Scientist: The target is the ribonuclease P protein component from Cytophagales: MKQTFTKSERLCSKKTIGQLFQKGSATTRTFYLFPFRLLYRTDADRTDPLPAILITVSSRNFKKAVDRNLIRRRVREAYRLNKSLLFGTPEKPKQPPSYIVFLYTAREKISFEEIEKSMKLALGRV

The starting nanobody, numbered sequentially like the target, is: EVQLQASGGGFVQPGGSLRLSCAASGYTRGIFWMGWFRQAPGKEREFVSAINIYVEDATYYADSVKGRFTISRDNSKNTVYLQMNSLRAEDTATYYCAPLTPKTTGRTGLSSKYWGQGTQVTVSS

Predicted starting complex, target first:
């Protein structure tokens, strides 16, 4: 157990996950930023100040669980270190979305440094 | 509704130190940043420092105070602090604390009624 997430920062609801992946949804936003496809949504009823997040790594792309866990760990650490960017800056404050999914789409294990660079840009954009 | 009370001002000689407190009651869901601002007589209100109340180490400083002022928070007391060291005459002002939201940061020229009375810091030899 590490200090990366509280329970409320974990996206576990099958209903909410299903809504995020629903094709054509007017309330779910998405964009691509290597190595990620991002999906995110804001729910006016959510009270937690930080998003609930999900990191997915396809077993089709990575057959070994050790590789998928390494990628999840790198993505989670990059998020943990940079999640303040979700709030903008003092000059341009912003509200984070309620839910974020990070779909890892690369077919290689990307370095922490490259993941972190993309994470910073992605957190600024959502 | 959130209520903010700034305190800890006073008179101090150049080079001295003061610690300001901003106590909050009734934090709301829409407040993620707390900031310190100051206004000297005849000048516009200026940004001093900000801290994110949910994410550690998310702090910002105006260039004029960087290295001398430290913002911190104690969430158990719902209080944000501004430690002011190496004070100069130019730091003399009324200091205000306020939440930083898109609404508040985009509203230039807000009256003193919006910002409250603040706390006076006077640095004088």
């Amino acid at each position: 157990m590490k200090q990366t997430f509280t329970k409320s920062e974990r996206l576990c609801s099958k209903k909410t996950i299903g809504q995020l992946f629903q094709k054509g949804s007017a309330t779910t936003r998405t964009f691509y930023l290597f190595p990620f496809r991002l999906l995110y949504r804001t729910d006016a009823d959510r009270t937690d100040p930080l998003p609930a997040i999900l990191i997915t790594v396809s077993s089709r792309n990575f057959k070994k669980a050790v590789d998928r866990n390494l990628i999840r760990r790198r993505v989670r650490e990059a998020y943990r270190l940079n999640k303040s960017l979700l709030f903008g800056t003092p000059e341009k404050p912003k509200q984070p979305p309620s839910y974020i999914v990070f779909l890892y789409t690369a077919r290689e294990k990307i370095s922490f440094e490259e993941i972190e660079k993309s994470m910073k840009l992605a957190l600024g954009r959502v | 509704e959130v209520q903010l009370q700034a305190s800890g001002g006073g008179f101090v000689q150049p080079g001295g130190s003061l610690r300001l407190s901003c106590a909050a009651s009734g934090y709301t869901r829409g407040i993620f940043w707390m900031g310190w601002f100051r206004q000297a007589p005849g000048k516009e209100r200026e940004f001093v420092s900000a801290i994110n109340i949910y994410v550690e180490d998310a702090t910002y400083y105006a260039d004029s105070v960087k290295g001398r002022f430290t913002i911190s928070r104690d969430n158990s007391k719902n209080t944000v602090y501004l430690q002011m060291n190496s004070l100069r005459a130019e730091d003399t002002a009324t200091y205000y604390c306020a939440p930083l939201t898109p609404k508040t940061t985009g509203r230039t020229g807000l009256s003193s009624k919006y910002w409250g009375q603040g706390t006076q810091v006077t640095v004088s030899s």

Colleague: The structures and binding outcomes here are computational estimates, and none has been measured.

Scientist: Binder Phe32, in CDR1, rests against target Pro49, Phe87, Gln95 and Pro96. How would you describe the impact of Phe32 to Tyr on binding?

Colleague: Negligible, the predictions say, so Phe32 stays. Tyrosine keeps those contacts except Pro49, and binder Glu56 now meets target Lys2. The added hydroxyl seems to offer little.

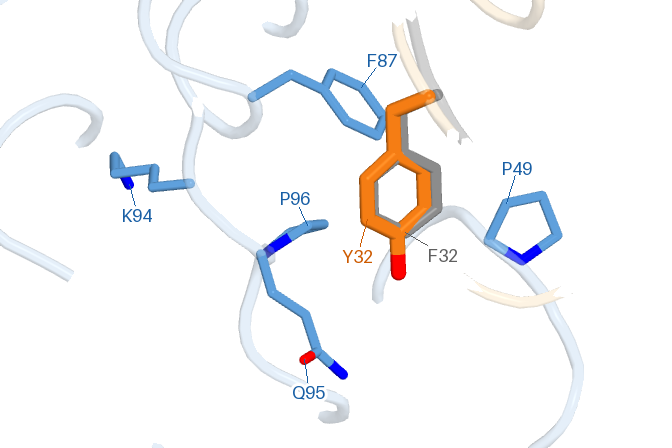
Binder Phe32 to Tyr, with the old side chain gray, the new one orange, and target Pro49, Phe87, Lys94, Gln95 and Pro96 blue. Here and below, any dashes link polar atoms that lie close in one sampled model; some don't hold up in repeat predictions, and the text doesn't count them.

Scientist: Binder Glu56 in CDR2 and Arg107 in CDR3 have no steady contacts. Would a design with Glu56 to Ala and Arg107 to Leu be preferred over the parent sequence?

Colleague: Yes, it is predicted to bind better, and both substitutions carry forward. The Ala56 backbone hydrogen-bonds to target Gln3, while Leu107 lies against target Pro90 and Glu91. Trading unengaged charges for nonpolar groups may let the loops settle closer, though neither substitution can be credited alone.

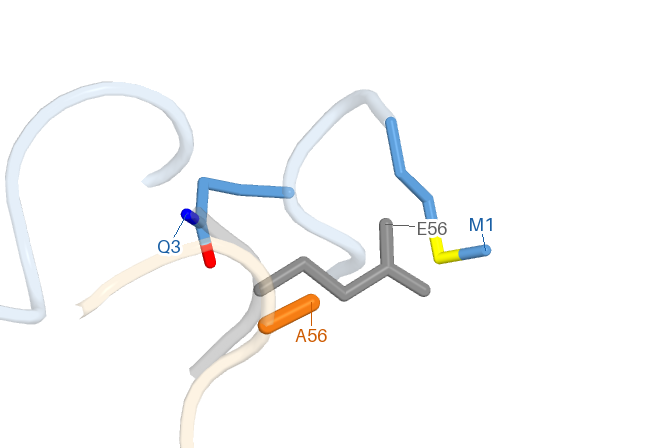
Binder Glu56 to Ala, with target Met1 and Gln3.

Scientist: Binder Phe32 now contacts target Phe87, Gln95 and Pro96, and Ala58 in CDR2 grazes target Ser84. Would Phe32 to Leu with Ala58 to Thr make binding worse or better?

Colleague: Better, as modelled, and both are kept. Leu32 fits against target Phe87, Pro93, Lys94 and Gln95, and Thr58 sits more fully on target Ser84. Flexible leucine may follow the surface better than a ring, or threonine may fill a gap.

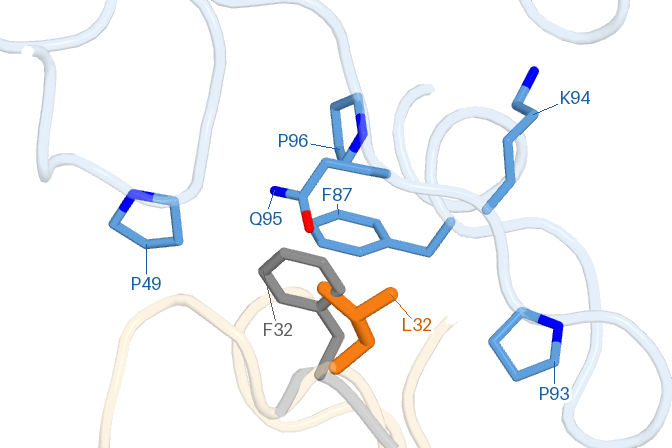
Binder Phe32 to Leu, with target residues including Phe87, Pro93, Lys94 and Gln95.

Scientist: Binder Tyr54, in CDR2, leans on target Pro49 and Phe87. What is the impact of Tyr54 to His?

Colleague: Positive, by prediction, so His54 joins the parent sequence. It touches the same residues, while binder Leu32 loses target Lys94. The smaller ring may fit more easily, but the contacts don't explain the gain.

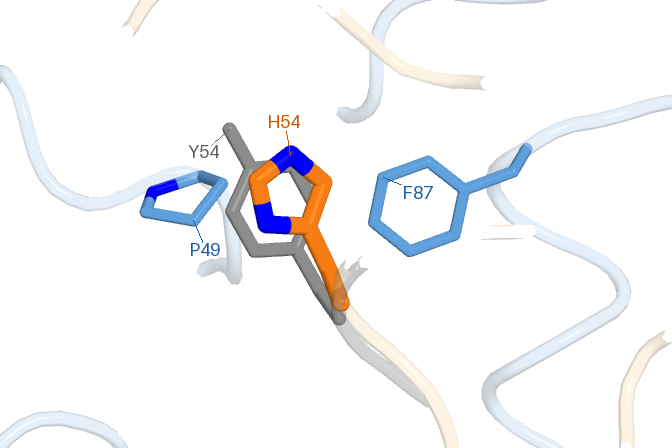
Binder Tyr54 to His, with target Pro49 and Phe87.

Scientist: Binder Asp57 in CDR2 contacts target Met1, and Thr104 in CDR3 brushes target Pro93. Would Asp57 to Asn with Thr104 to Ser be preferred?

Colleague: No; neither design is expected to bind better, so the parent sequence stands. Asn57 adds a hydrogen bond to the backbone of target Met1, and Ser104 has no steady partner. A bond to a presumably mobile chain end may be worth little.

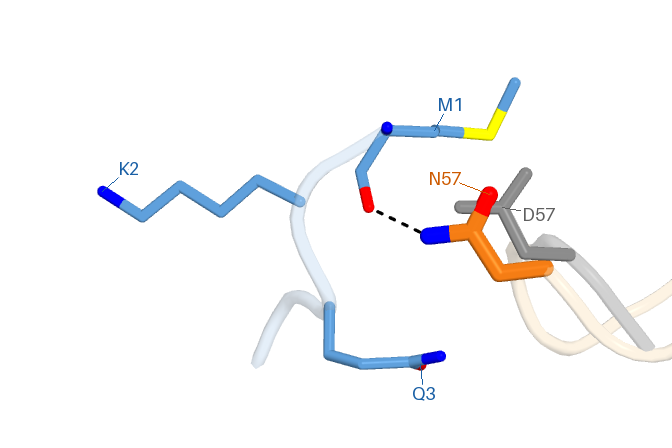
Binder Asp57 to Asn, with target Met1, Lys2 and Gln3.

Scientist: Binder Leu100, in CDR3, sits against target Pro90. Hypothetically, would Leu100 to Gly make binding worse or better?

Colleague: Worse, in the predictions. Glycine makes no lasting contact, and binder Pro102 loses target Lys94, although binder Arg29 gains target Thr47. Removing the side chain probably sacrifices nonpolar contact with the target's proline and loosens the loop.

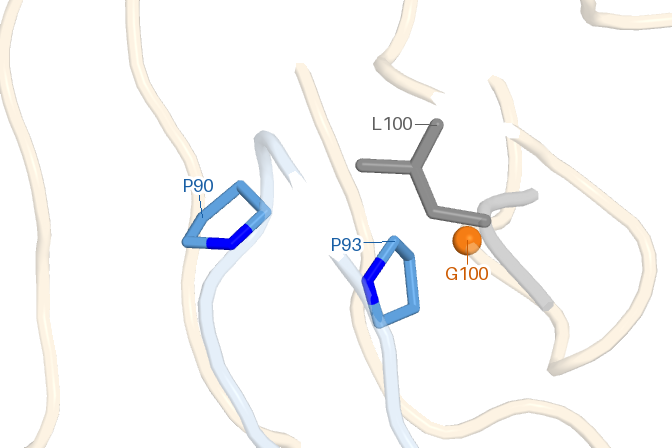
Binder Leu100 to Gly, with target Pro90 and Pro93.

Scientist: Starting again from leucine on target Pro90, how would you describe the impact of binder Leu100 to Val?

Colleague: Strongly negative, as computed. Val100 touches target Pro93 instead, and binder Pro102 again loses target Lys94. Valine may be too short to reach target Pro90, and branching beside the backbone could strain the loop. The contacts alone don't account for so large a loss.

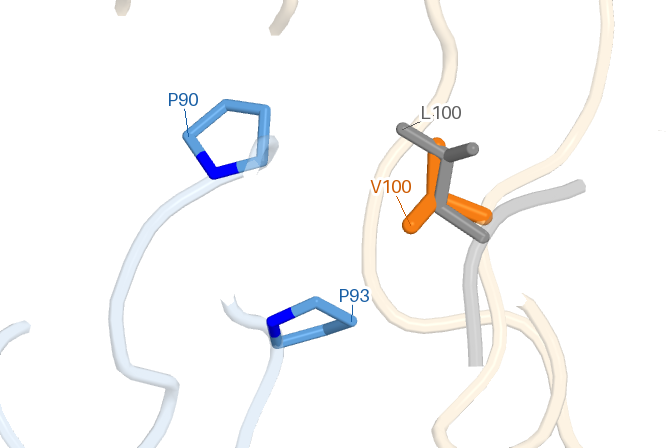
Binder Leu100 to Val, with target Pro90 and Pro93.

Scientist: Binder Asn52, in CDR2, lies against target Phe87, and binder Leu100 remains on target Pro90. Would Asn52 to Gly with Leu100 to Phe be preferred?

Colleague: No, the parent sequence is predicted to bind far better. This design cannot be placed reliably on the target, so its contacts are unknown. Glycine might remove support for target Phe87, or the new ring might fit poorly; the effects can't be separated.

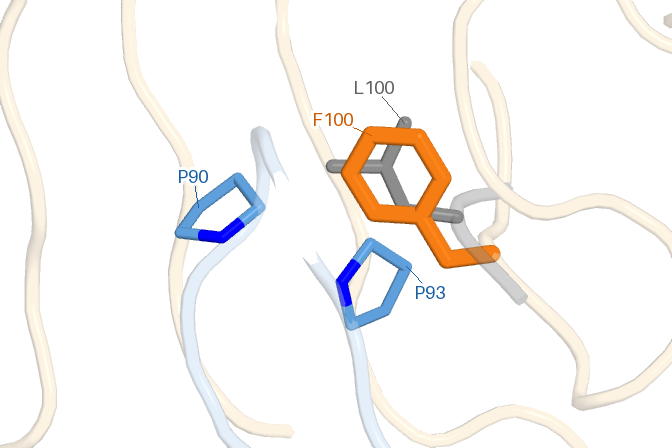
Binder Leu100 to Phe, with target Pro90 and Pro93.

Scientist: Would binder Leu100 to Tyr alone, at that same contact with target Pro90, make binding worse or better?

Colleague: Neither, as modelled, so leucine stays. Tyr100 holds target Pro90. Binder Arg29 gains target Thr47 and Pro49 and a hydrogen bond to the target's Asp48 backbone, while binder Pro102 loses target Lys94. A ring apparently can fit here, which casts suspicion on Asn52 to Gly in the previous design without proving it responsible.

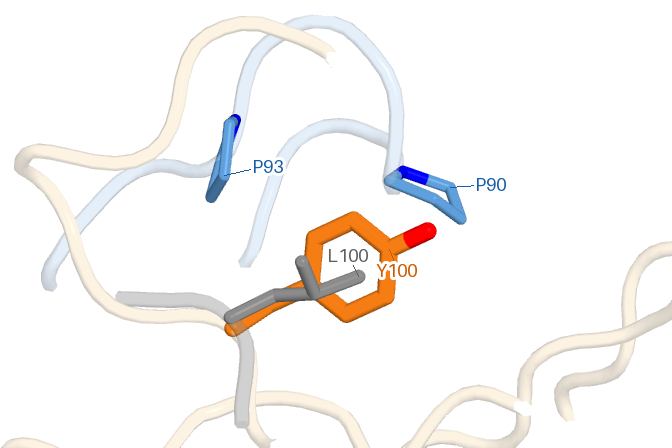
Binder Leu100 to Tyr, with target Pro90 and Pro93.

Scientist: Binder Leu32 touches target Phe87 and Gln95. What impact does Leu32 to Tyr have?

Colleague: A negative one is predicted. Tyrosine keeps both contacts and adds target Pro96, but binder framework residue Tyr60 loses target Thr89. The ring may shift how the binder sits. Since tyrosine and phenylalanine fare alike in the first design, leucine's shape plausibly suits this spot better than either.

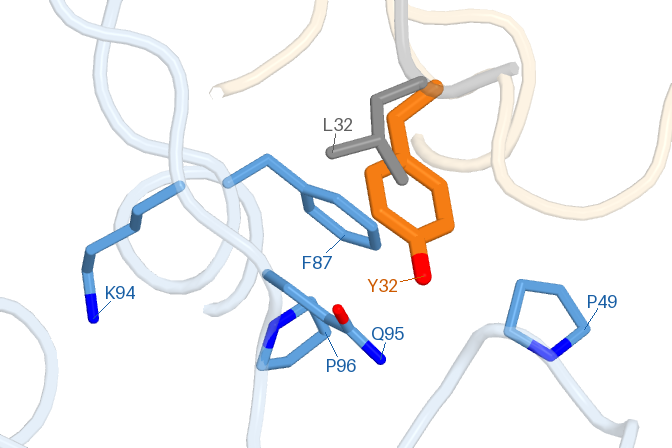
Binder Leu32 to Tyr, with target residues including Phe87, Gln95 and Pro96.

Scientist: Binder Leu107 rests on target Pro90 and Glu91. Would the Leu107 to Val design be preferred?

Colleague: No; computed binding is about equal, and leucine is retained. Valine, probably too short, makes no steady contact, which suggests that leucine's contacts here contribute little.

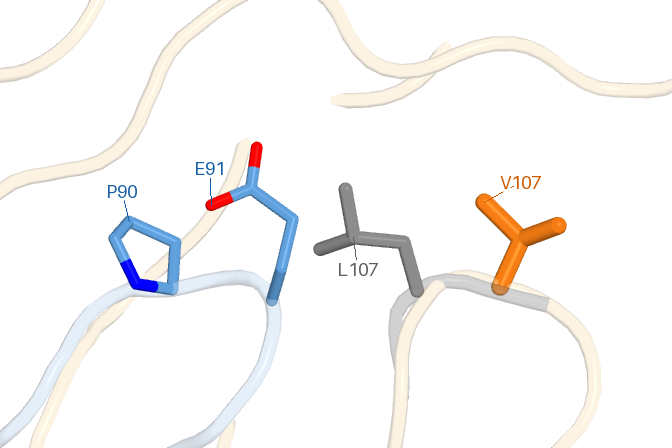
Binder Leu107 to Val, with target Pro90 and Glu91.

Scientist: Binder Val55, in CDR2, nestles against target Ser84 and Phe87, while binder Thr104 skims target Pro93. Would Val55 to Thr with Thr104 to Ile make binding worse or better?

Colleague: Much worse, by prediction. Thr55 only grazes target Gln3, Lys83, Ser84 and Phe87, and Ile104 has no stable contact. Binder Ala56 loses its hydrogen bond, and binder Leu107 leaves target Pro90 and Glu91. A hydroxyl replacing a methyl may be unwelcome beside the target's phenyl ring, though Ile104 could also disturb CDR3.

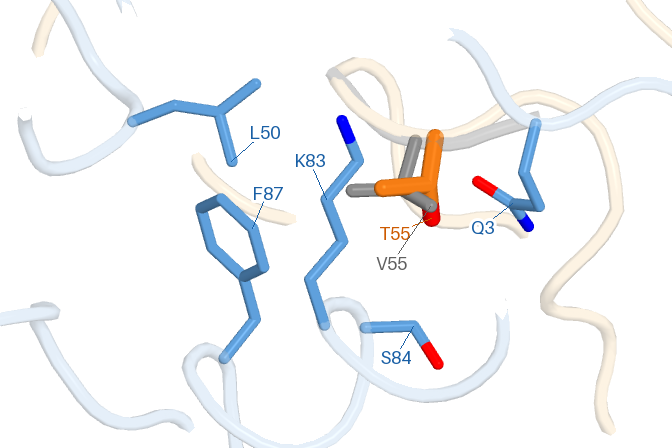
Binder Val55 to Thr, with target Gln3, Leu50, Lys83, Ser84 and Phe87.

Scientist: Binder Thr101, in CDR3, only just reaches target Pro93. How would you describe the impact of Thr101 to Tyr?

Colleague: Most likely negligible, going by the predictions, so it isn't kept. Tyrosine's contact is just as faint, suggesting the ring finds no pocket. Binder Phe47 gains target Pro90, while binder Leu32, Pro102 and Leu107 lose contacts.

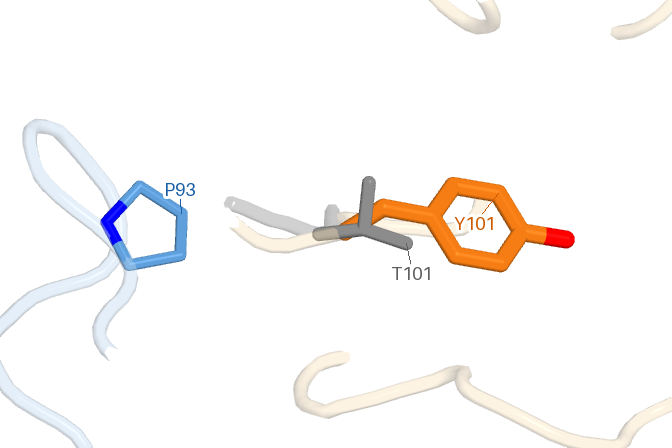
Binder Thr101 to Tyr, with target Pro93.

Scientist: Binder Asn52 and Val55 both touch target Phe87, and the valine also meets target Ser84. Would Asn52 to Arg with Val55 to Ser be preferred?

Colleague: No, the parent sequence is expected to bind far better. No trustworthy arrangement of the complex emerges. A long charged arginine and a small polar serine could each spoil the packing around target Phe87.

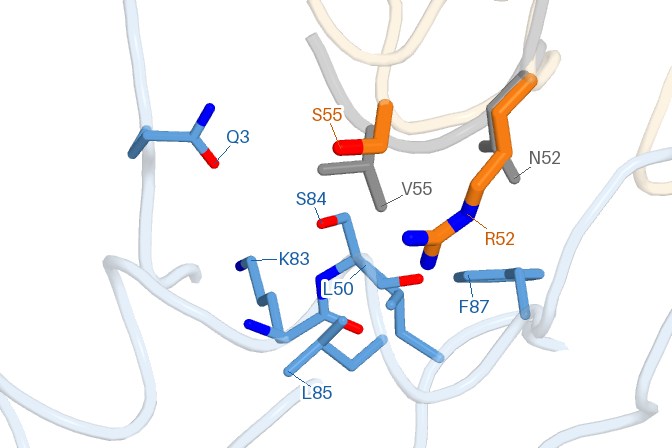
Binder Asn52 to Arg and Val55 to Ser, laid onto the parent sequence's pose, with target residues including Lys83, Ser84 and Phe87.

Scientist: Back at binder Leu107, against target Pro90 and Glu91, would Leu107 to Phe make binding worse or better?

Colleague: Better, as computed, and Phe107 enters the parent sequence. It keeps both partners, while binder Leu32, Phe47 and Thr105 gain target Lys94, Pro90 and Lys92, respectively. Aromatic faces pair well with proline rings, so phenylalanine may seat this target loop in a way that neither leucine nor valine does.

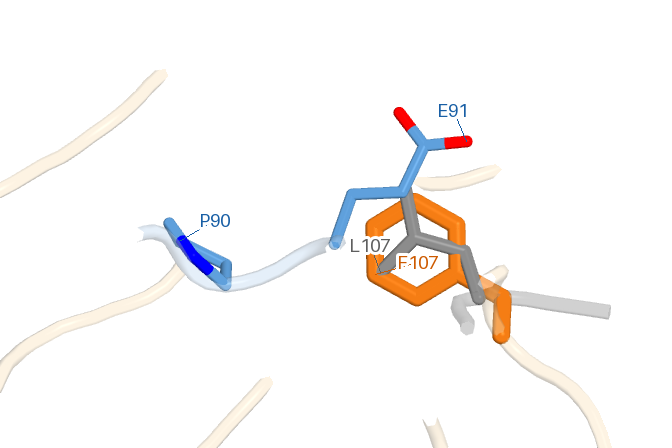
Binder Leu107 to Phe, with target Pro90 and Glu91.

Scientist: Binder His54 contacts target Pro49 and Phe87, and binder Val55 now contacts target Lys83, Ser84 and Phe87. What is the impact of His54 to Asp with Val55 to Ser?

Colleague: Strongly negative, in the predictions, with no dependable placement on the target. A carboxylate and a hydroxyl are probably costly to bury against this largely nonpolar patch, though the share of each is unknown.

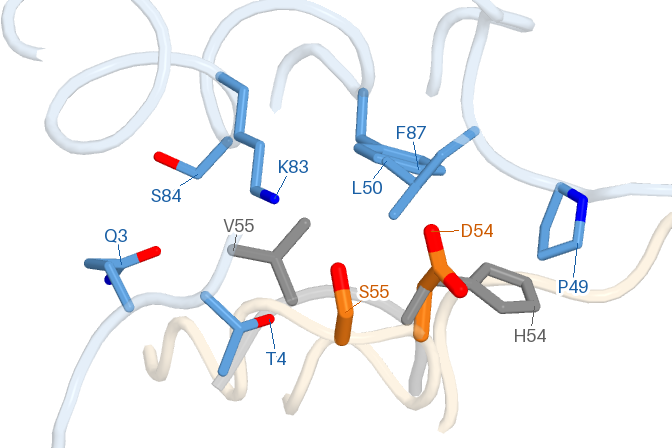
Binder His54 to Asp and Val55 to Ser, laid onto the parent sequence's pose, with target residues including Pro49, Lys83, Ser84 and Phe87.

Scientist: Which design is best overall?

Colleague: The one carrying Phe32 to Leu, Tyr54 to His, Glu56 to Ala, Ala58 to Thr and Arg107 to Phe. Its interface is confidently modelled, and its predicted binding is far better than the starting design's: EVQLQASGGGFVQPGGSLRLSCAASGYTRGILWMGWFRQAPGKEREFVSAINIHVADTTYYADSVKGRFTISRDNSKNTVYLQMNSLRAEDTATYYCAPLTPKTTGFTGLSSKYWGQGTQVTVSS

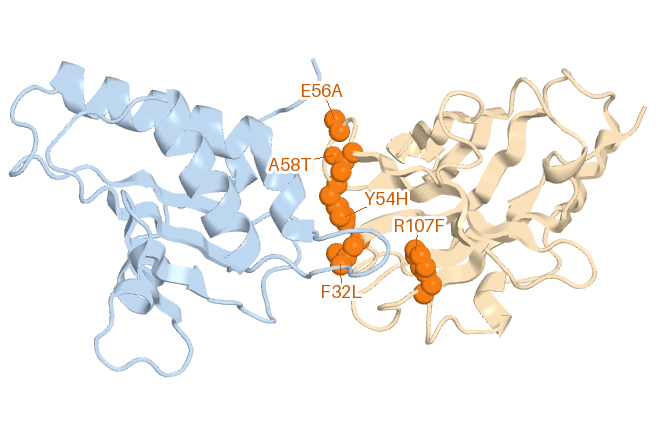
The final complex, with the target pale blue, the binder pale orange, and side chains that differ from the start as orange spheres.

Scientist: What does this target want from a binder?

Colleague: The predictions favor close, mostly nonpolar packing around target Phe87, on a helix, and Pro90, in the following loop. Around the phenylalanine, they prefer leucine to tyrosine at binder position 32 and histidine to tyrosine at 54, alongside binder Asn52 and Val55. Binder Trp33, never varied, hydrogen-bonds to the backbone of target Phe87 and also reaches the loop.

At the proline, they favor a side chain long enough to reach it from binder position 100, leucine or tyrosine, and phenylalanine at 107. Small uncharged residues at binder 56 and 58 also feature, though each arrives with another substitution.

The predictions argue against glycine or valine at binder 100. Every design replacing binder Asn52 or making Val55 polar also fares far worse, always with a second substitution present. Extra contacts at the rim do not by themselves bring better predicted binding.